The target is the regulator of polyketide synthase expression from Actinomycetes, possibly a single domain of it.

Target sequence: MLARELLPERALMGDASAIVALHTDVMRPLADAGPTLIETLDAYLDCGGAIEACARKLFVHPNTVRYRLKRITDFTGRDPTQPRDAYVLRVAATVGQLNYPTPH

Starting nanobody, numbered sequentially along the chain: EVQLVESGGGLVQPGGSLTLSCAASGSISSMMALAWYRQAPGKKRELVAGIVPGIGPIYADSVKGRFTISRDNAKNSVYLQMNSLRAEDTAVYYCAVMLGLEIGSLHWGQGTLVTVSS

A model of the two together, with the target as the first chain:
Amino acid sequence: MLARELLPERALMGDASAIVALHTDVMRPLADAGPTLIETLDAYLDCGGAIEACARKLFVHPNTVRYRLKRITDFTGRDPTQPRDAYVLRVAATVGQLNYPTPH
Amino acid sequence: EVQLVESGGGLVQPGGSLTLSCAASGSISSMMALAWYRQAPGKKRELVAGIVPGIGPIYADSVKGRFTISRDNAKNSVYLQMNSLRAEDTAVYYCAVMLGLEIGSLHWGQGTLVTVSS
Repeated sequence: MLARELLPERALMGDASAIVALHTDVMRPLADAGPTLIETLDAYLDCGGAIEACARKLFVHPNTVRYRLKRITDFTGRDPTQPRDAYVLRVAATVGQLNYPTPH
Repeated sequence: EVQLVESGGGLVQPGGSLTLSCAASGSISSMMALAWYRQAPGKKRELVAGIVPGIGPIYADSVKGRFTISRDNAKNSVYLQMNSLRAEDTAVYYCAVMLGLEIGSLHWGQGTLVTVSS
């Protein structure tokens, strides 16, 4: 339980089990859902969490962005609109991918 | 499409040093991550070092304290300084860049061979 709360910090220190957990809990579910959710996460984080700017970048309605962020939460258990969870998702999508460059 | 060209590989004695360079055809300042991987004969390609903007450099345990990854955004180049080389560092080294967060978004160079032998 406590170990899961520190997944990004453990992964940055090279903890193999934390890296595996980020891959299994975040990257695999997003990859299995197709490209749309991770594309939306990428745009949302790039826009600093501004839903309207994210929607403009993706050429969709802001409600579509809100729906997709909820889908990300449903699949990963991490809510991109919450700062700590956004950090976990960012570490998983970068550091986690570097350690698992091909999901297969 | 971004192109990556590695250079600086060669034959070096144990305890020696090499600097690998990777020139990118596009701007690296917008990349989500920059990395060096290596693949020894009969082994899987493994992460050696990475730069993740805003998070910091990461290193494989086997190279911590001996290797340093760096970048020069003005030259669109990524470097790997390798010190205290050992026989087990012998591998083809690959430069990689992550363009986005999409799965499979890593782009690879063709590799440069590093051989550590007496």

All structures here are predicted, and every statement about binding rests on a computed assessment of their interfaces, not on measurement.

## Variant 1: L106→I

The change L106→I, in CDR3, is predicted to be severely damaging. The original leucine rests against target P101, whereas the isoleucine variant cannot be placed on the target with confidence. Because the two side chains are isomers, the loss probably reflects shape more than hydrophobicity. The starting sequence remains the working design.

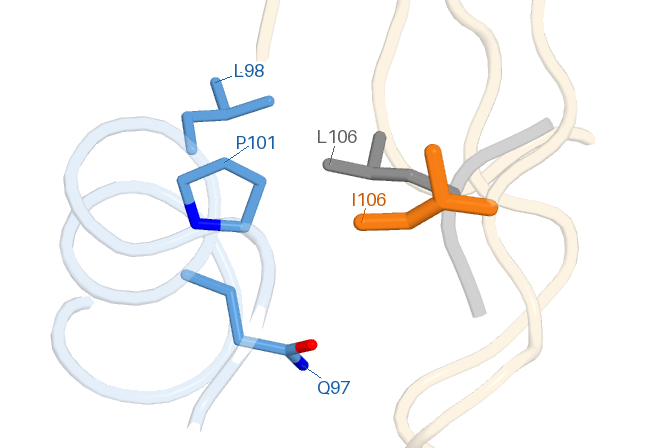
L106→I laid onto the earlier design's pose, with the old side chain in gray, the new one in orange and target Q97, L98 and P101 in blue. Dashes in these pictures mark polar contacts in a single prediction; the description keeps to bonds found in a majority of the models.

## Variant 2: G54→I

With G54→I in CDR2, predicted affinity is lower, and the glycine stays. It has no consistent partner on the target, and isoleucine only grazes target R90. Meanwhile, binder L101 loses its backbone hydrogen bond to target D42, suggesting that the added bulk shifts the fit well beyond its own loop.

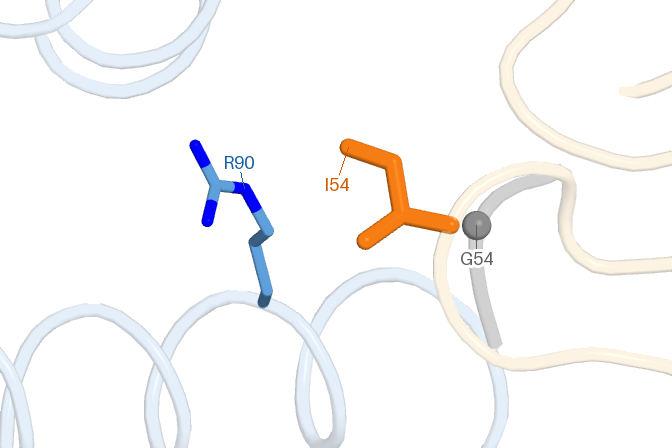
G54→I beside target R90.

## Variant 3: G104→S

Predicted affinity is much lower after G104→S in CDR3, so the change is dropped. The glycine makes only marginal contact with target Q97, yet serine leaves no reliable model of the complex. The loop may need a backbone conformation, or a close approach, that glycine allows most easily.

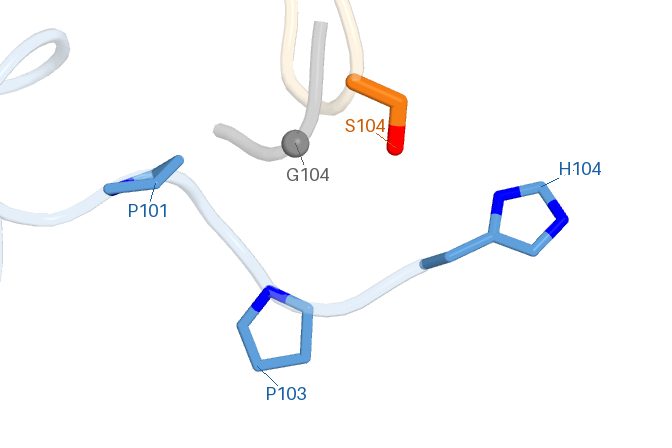
G104→S with target P101, P103 and H104.

## Variant 4: S105→M

The neighbouring CDR3 change, S105→M, is predicted to be highly damaging and is not kept. Serine sits at the fringe of target Q97, and with methionine the binding arrangement becomes uncertain. So slight an original contact does not explain the size of the loss.

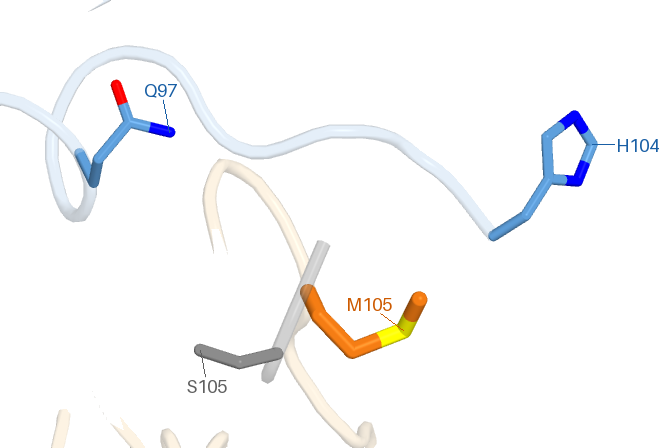
S105→M with target Q97 and H104.

## Variant 5: M98→Y

M98→Y, near the start of CDR3, gives a far lower predicted affinity. Methionine lies against target T94, Q97 and L98, while the tyrosine variant has no dependable placement. A flexible chain can plausibly follow this helical surface where a rigid aromatic ring cannot. The working design retains methionine.

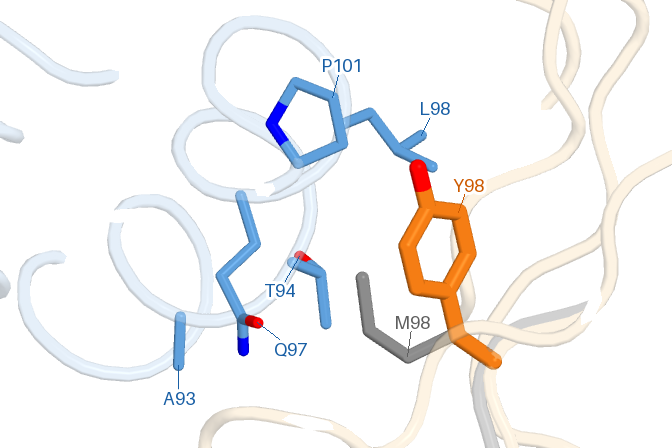
M98→Y laid onto the earlier design's pose, with target A93, T94, Q97, L98 and P101.

## Variant 6: I55→G

In CDR2, I55→G is predicted to be very damaging and is discarded. Isoleucine covers target L12, R90 and V91, and without its side chain no convincing complex emerges. The likely cost is the loss of nonpolar packing, perhaps compounded by the flexibility of three consecutive glycines.

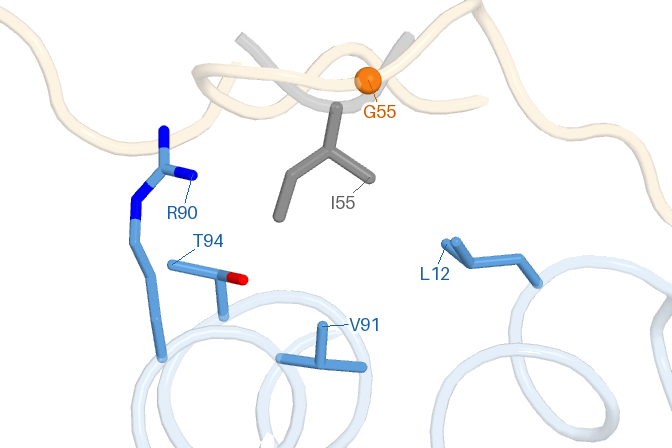
I55→G superimposed on the earlier design's pose, with target L12, R90, V91 and T94.

## Variant 7: M32→I and E102→R

Together, M32→I in CDR1 and E102→R in CDR3 are predicted to be advantageous. Isoleucine settles against target T94, which methionine only brushes. The old glutamate places a negative charge near target D42, whereas arginine lies along target I38 and E39 and forms a salt bridge with the latter. Exchanging repulsion for attraction suits this acidic helix, although the gain cannot be assigned to either change alone. Both enter the working design.

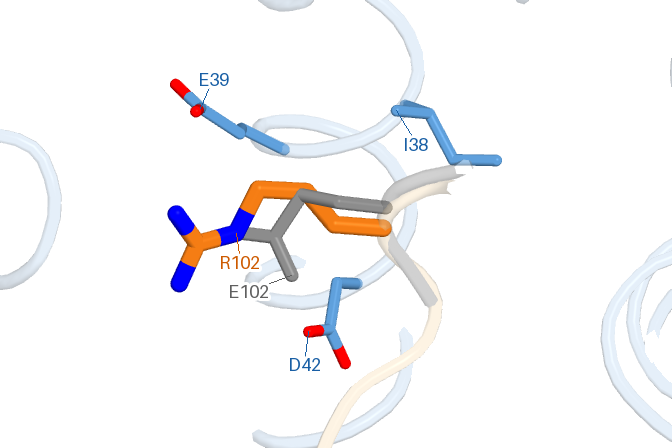
E102→R with target I38, E39 and D42.

## Variant 8: L106→W

Predicted affinity falls steeply with L106→W in CDR3, and leucine is retained. Its packing against target P101 gives way to a complex that cannot be modelled confidently. Tryptophan may be too large, but the earlier result with isoleucine implies that size is not the only constraint.

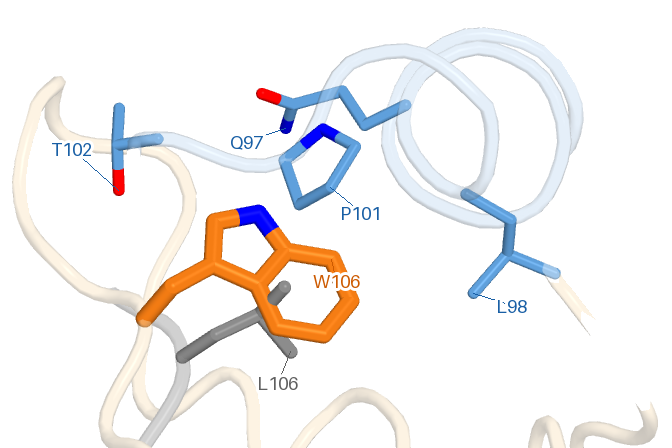
L106→W with target Q97, L98, P101 and T102.

## Variant 9: P57→T

The CDR2 change P57→T is predicted to be strongly advantageous and is carried forward. Proline has no persistent contact with the target, and threonine only just reaches target L12, so direct contacts do not account for the gain. One possibility is that releasing proline's backbone restraint lets nearby binder residues, such as I55 and I58, sit more comfortably.

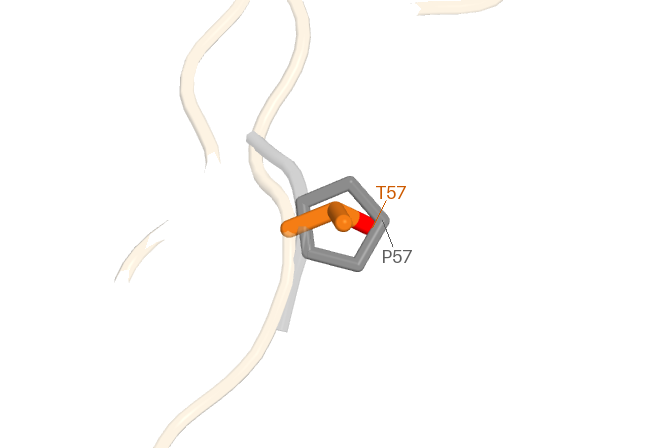
P57→T, with no target residue near enough to be drawn.

## Variant 10: L101→H and R102→S

Combining L101→H and R102→S in CDR3 lowers predicted affinity, and neither is adopted. Like leucine, histidine packs against target D42 and A93, but a hydrogen bond to D42 replaces leucine's backbone bonds to target D42 and Q97. Serine bonds to Q97 through the backbone while giving up arginine's packing and salt bridge with target E39. Elsewhere, binder I58 gains contact with target V95. The new interactions apparently do not repay the old ones, though the two changes cannot be separated here.

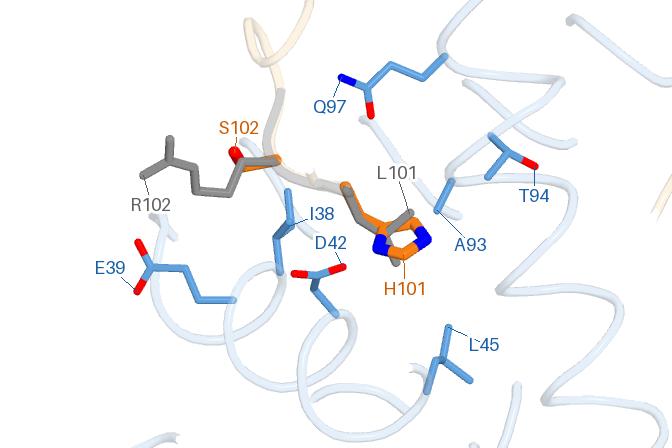
L101→H and R102→S with target I38, E39, D42, L45, A93, T94 and Q97.

## Variant 11: L106→Y

L106→Y in CDR3 is predicted to be severely damaging, leaving the working design as it is. Tyrosine preserves the contact with target P101, and binder I58 and L101 gain contacts with target V95 and L41, respectively. However, binder M98 comes away from target T94 and L98, and binder L101 loses its backbone hydrogen bond to target Q97. The ring seems to be accommodated at the expense of the rest of the loop.

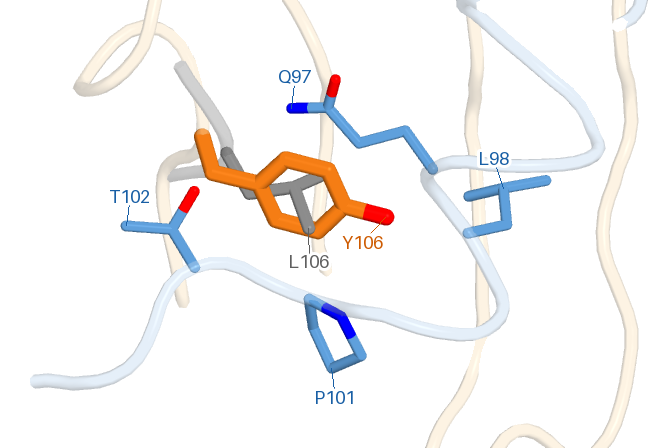
L106→Y with target Q97, L98, P101 and T102.

## Variant 12: I55→E and R102→Q

Predicted affinity is far lower when I55→E in CDR2 accompanies R102→Q in CDR3, and the pair is set aside. Glutamate still meets target L12 and adds packing and a hydrogen bond with target Y87, but it lacks isoleucine's contacts with target R90 and V91. Glutamine stays against target E39 without the salt bridge, and binder V52 gains contact with L12. A carboxylate may be poorly suited to the largely nonpolar patch, although this variant does not isolate that effect.

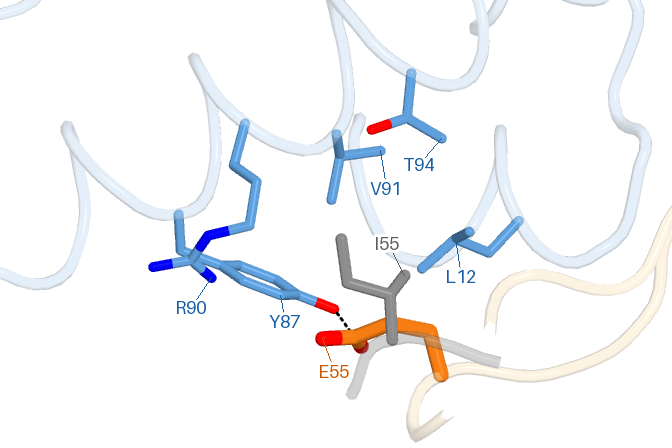
I55→E with target L12, Y87, R90, V91 and T94.

## Variant 13: L106→T

The CDR3 change L106→T is predicted to be damaging, so leucine stays. Threonine loses the contact with target P101 and merely skims target Q97. Binder L101 now reaches target L41, and binder R102 gains a salt bridge with target D42, but these apparently do not compensate. Taken together, the replacements at position 106 suggest a preference for leucine's particular length and branching.

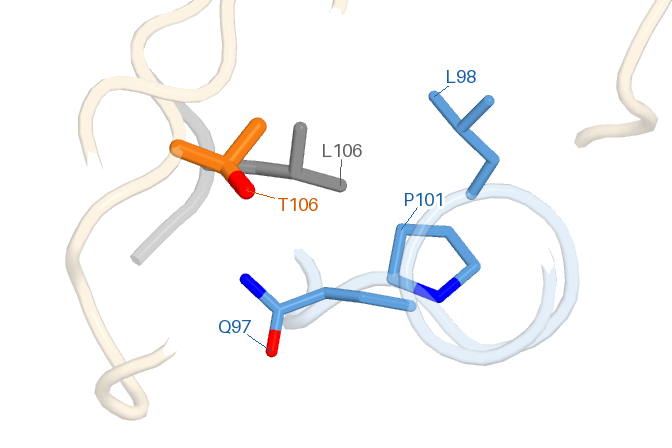
L106→T with target Q97, L98 and P101.

## Variant 14: I32→K

With I32→K in CDR1, predicted affinity is higher, and lysine joins the working design. The position trades packing against target T94 for salt bridges with target D42 and D46. These aspartates lie about one helical turn apart, so a long, positively charged side chain can engage both, which probably outweighs the lost nonpolar contact.

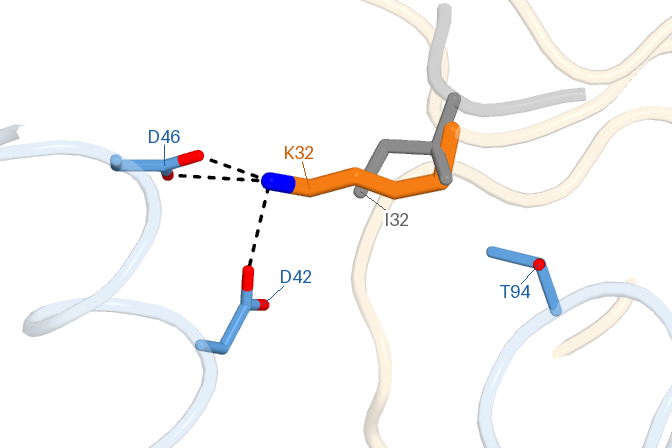
I32→K with target D42, D46 and T94.

## Variant 15: A35→F

At the end of CDR1, A35→F is predicted to be highly damaging and is rejected. Alanine lies just within reach of target L98, and the phenylalanine variant yields no trustworthy binding geometry. There is probably too little room for a ring, whether against the target or within the nanobody itself.

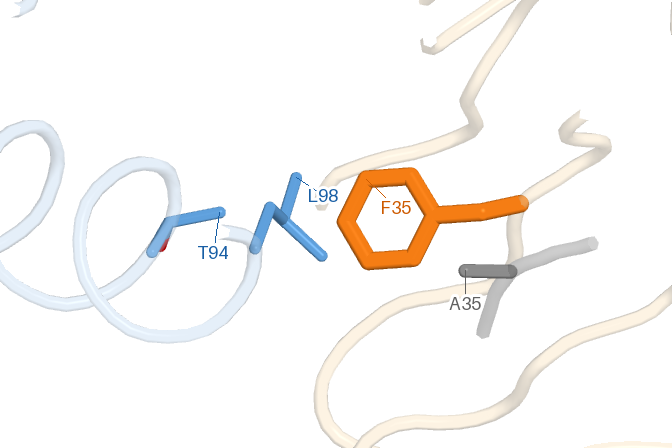
A35→F with target T94 and L98.

## Variant 16: R102→Q

On its own, R102→Q in CDR3 is predicted to be tolerated, ranking about level with the working design, which keeps arginine. Glutamine replaces the salt bridge to target E39 with packing against the same residue. The positive charge therefore appears dispensable, at least with binder K32 present. This also points to I55→E as the main liability in variant 12, although that variant has isoleucine at position 32.

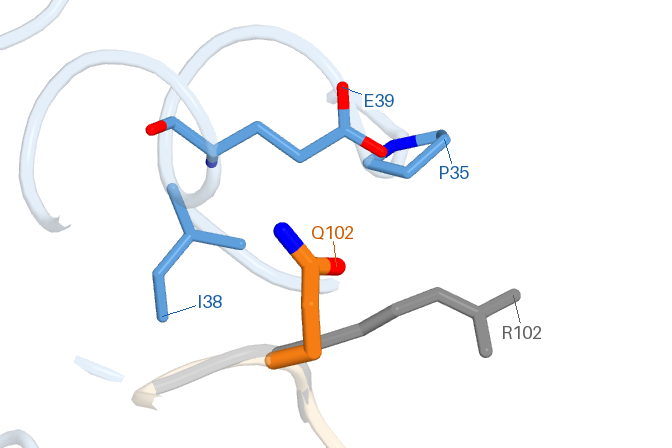
R102→Q with target P35, I38 and E39.

## Variant 17: V52→H

V52→H in CDR2 leads to a much lower predicted affinity, and valine is kept. Both side chains contact target T94, and in the variant binder I55 does too, but binder A33 separates from target L98. The larger, more polar ring may prevent the nanobody from seating closely on this helix.

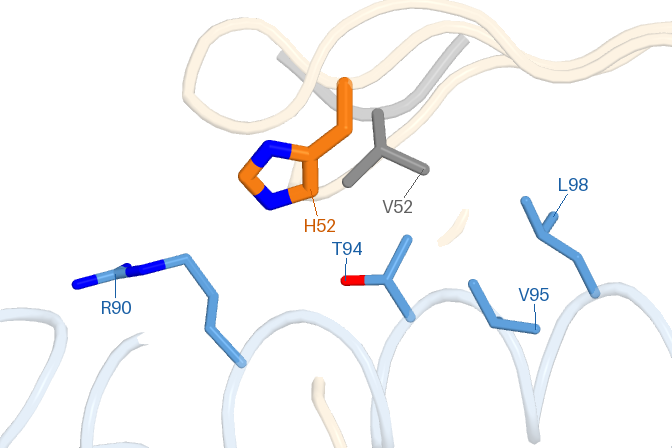
V52→H with target R90, T94, V95 and L98.

## The final design

The best design overall is variant 14, which differs from the start by M32→K, P57→T and E102→R. Its predicted affinity is much higher than that of the starting nanobody, and its interface is modelled with confidence.

Final sequence: EVQLVESGGGLVQPGGSLTLSCAASGSISSMKALAWYRQAPGKKRELVAGIVPGIGTIYADSVKGRFTISRDNAKNSVYLQMNSLRAEDTAVYYCAVMLGLRIGSLHWGQGTLVTVSS

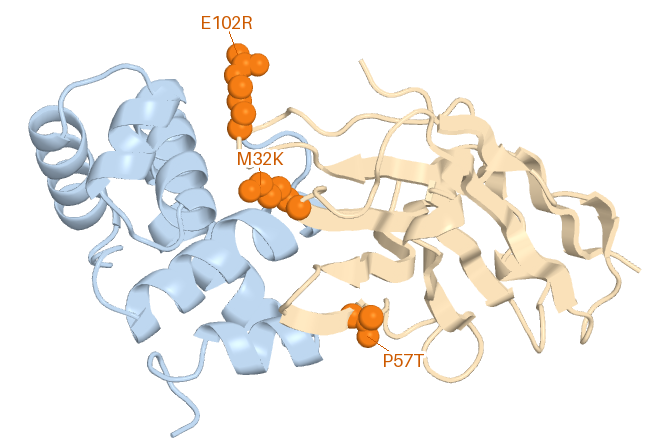
The whole final complex, with the target in pale blue, the binder in pale orange and the side chains that differ from the start as orange spheres.

## What the target asks of a binder

The predictions favor closely fitted, mostly nonpolar side chains along the target helix that runs through R90 to L98. Binder I55 covers target L12, R90 and V91, binder V52 meets target T94, and binder A33, L47 and M98 surround target L98. In CDR3, L101 and I103 extend the packing to target M27, A31, I38 and A93, while L106 rests on target P101. Hydrogen bonds complete the fit: the backbones of binder L101 and G104 engage target Q97, and framework residues Y37 and K64 reach the backbone of target L98 and M13, respectively.

Opposite the acidic face formed by target E39, D42 and D46, the predictions favor lysine at binder position 32 and either arginine or glutamine at 102, where a negative charge is probably best avoided. They also strongly prefer threonine to proline at 57, despite little direct contact.

The predictions disfavor rings at binder positions 35, 52, 98 and 106, the loss of the hydrophobic side chain at 55, and every tested substitute for L106. They also favor leaving binder G54, G104 and S105 small, since a residue with little side-chain contact is not necessarily free to change.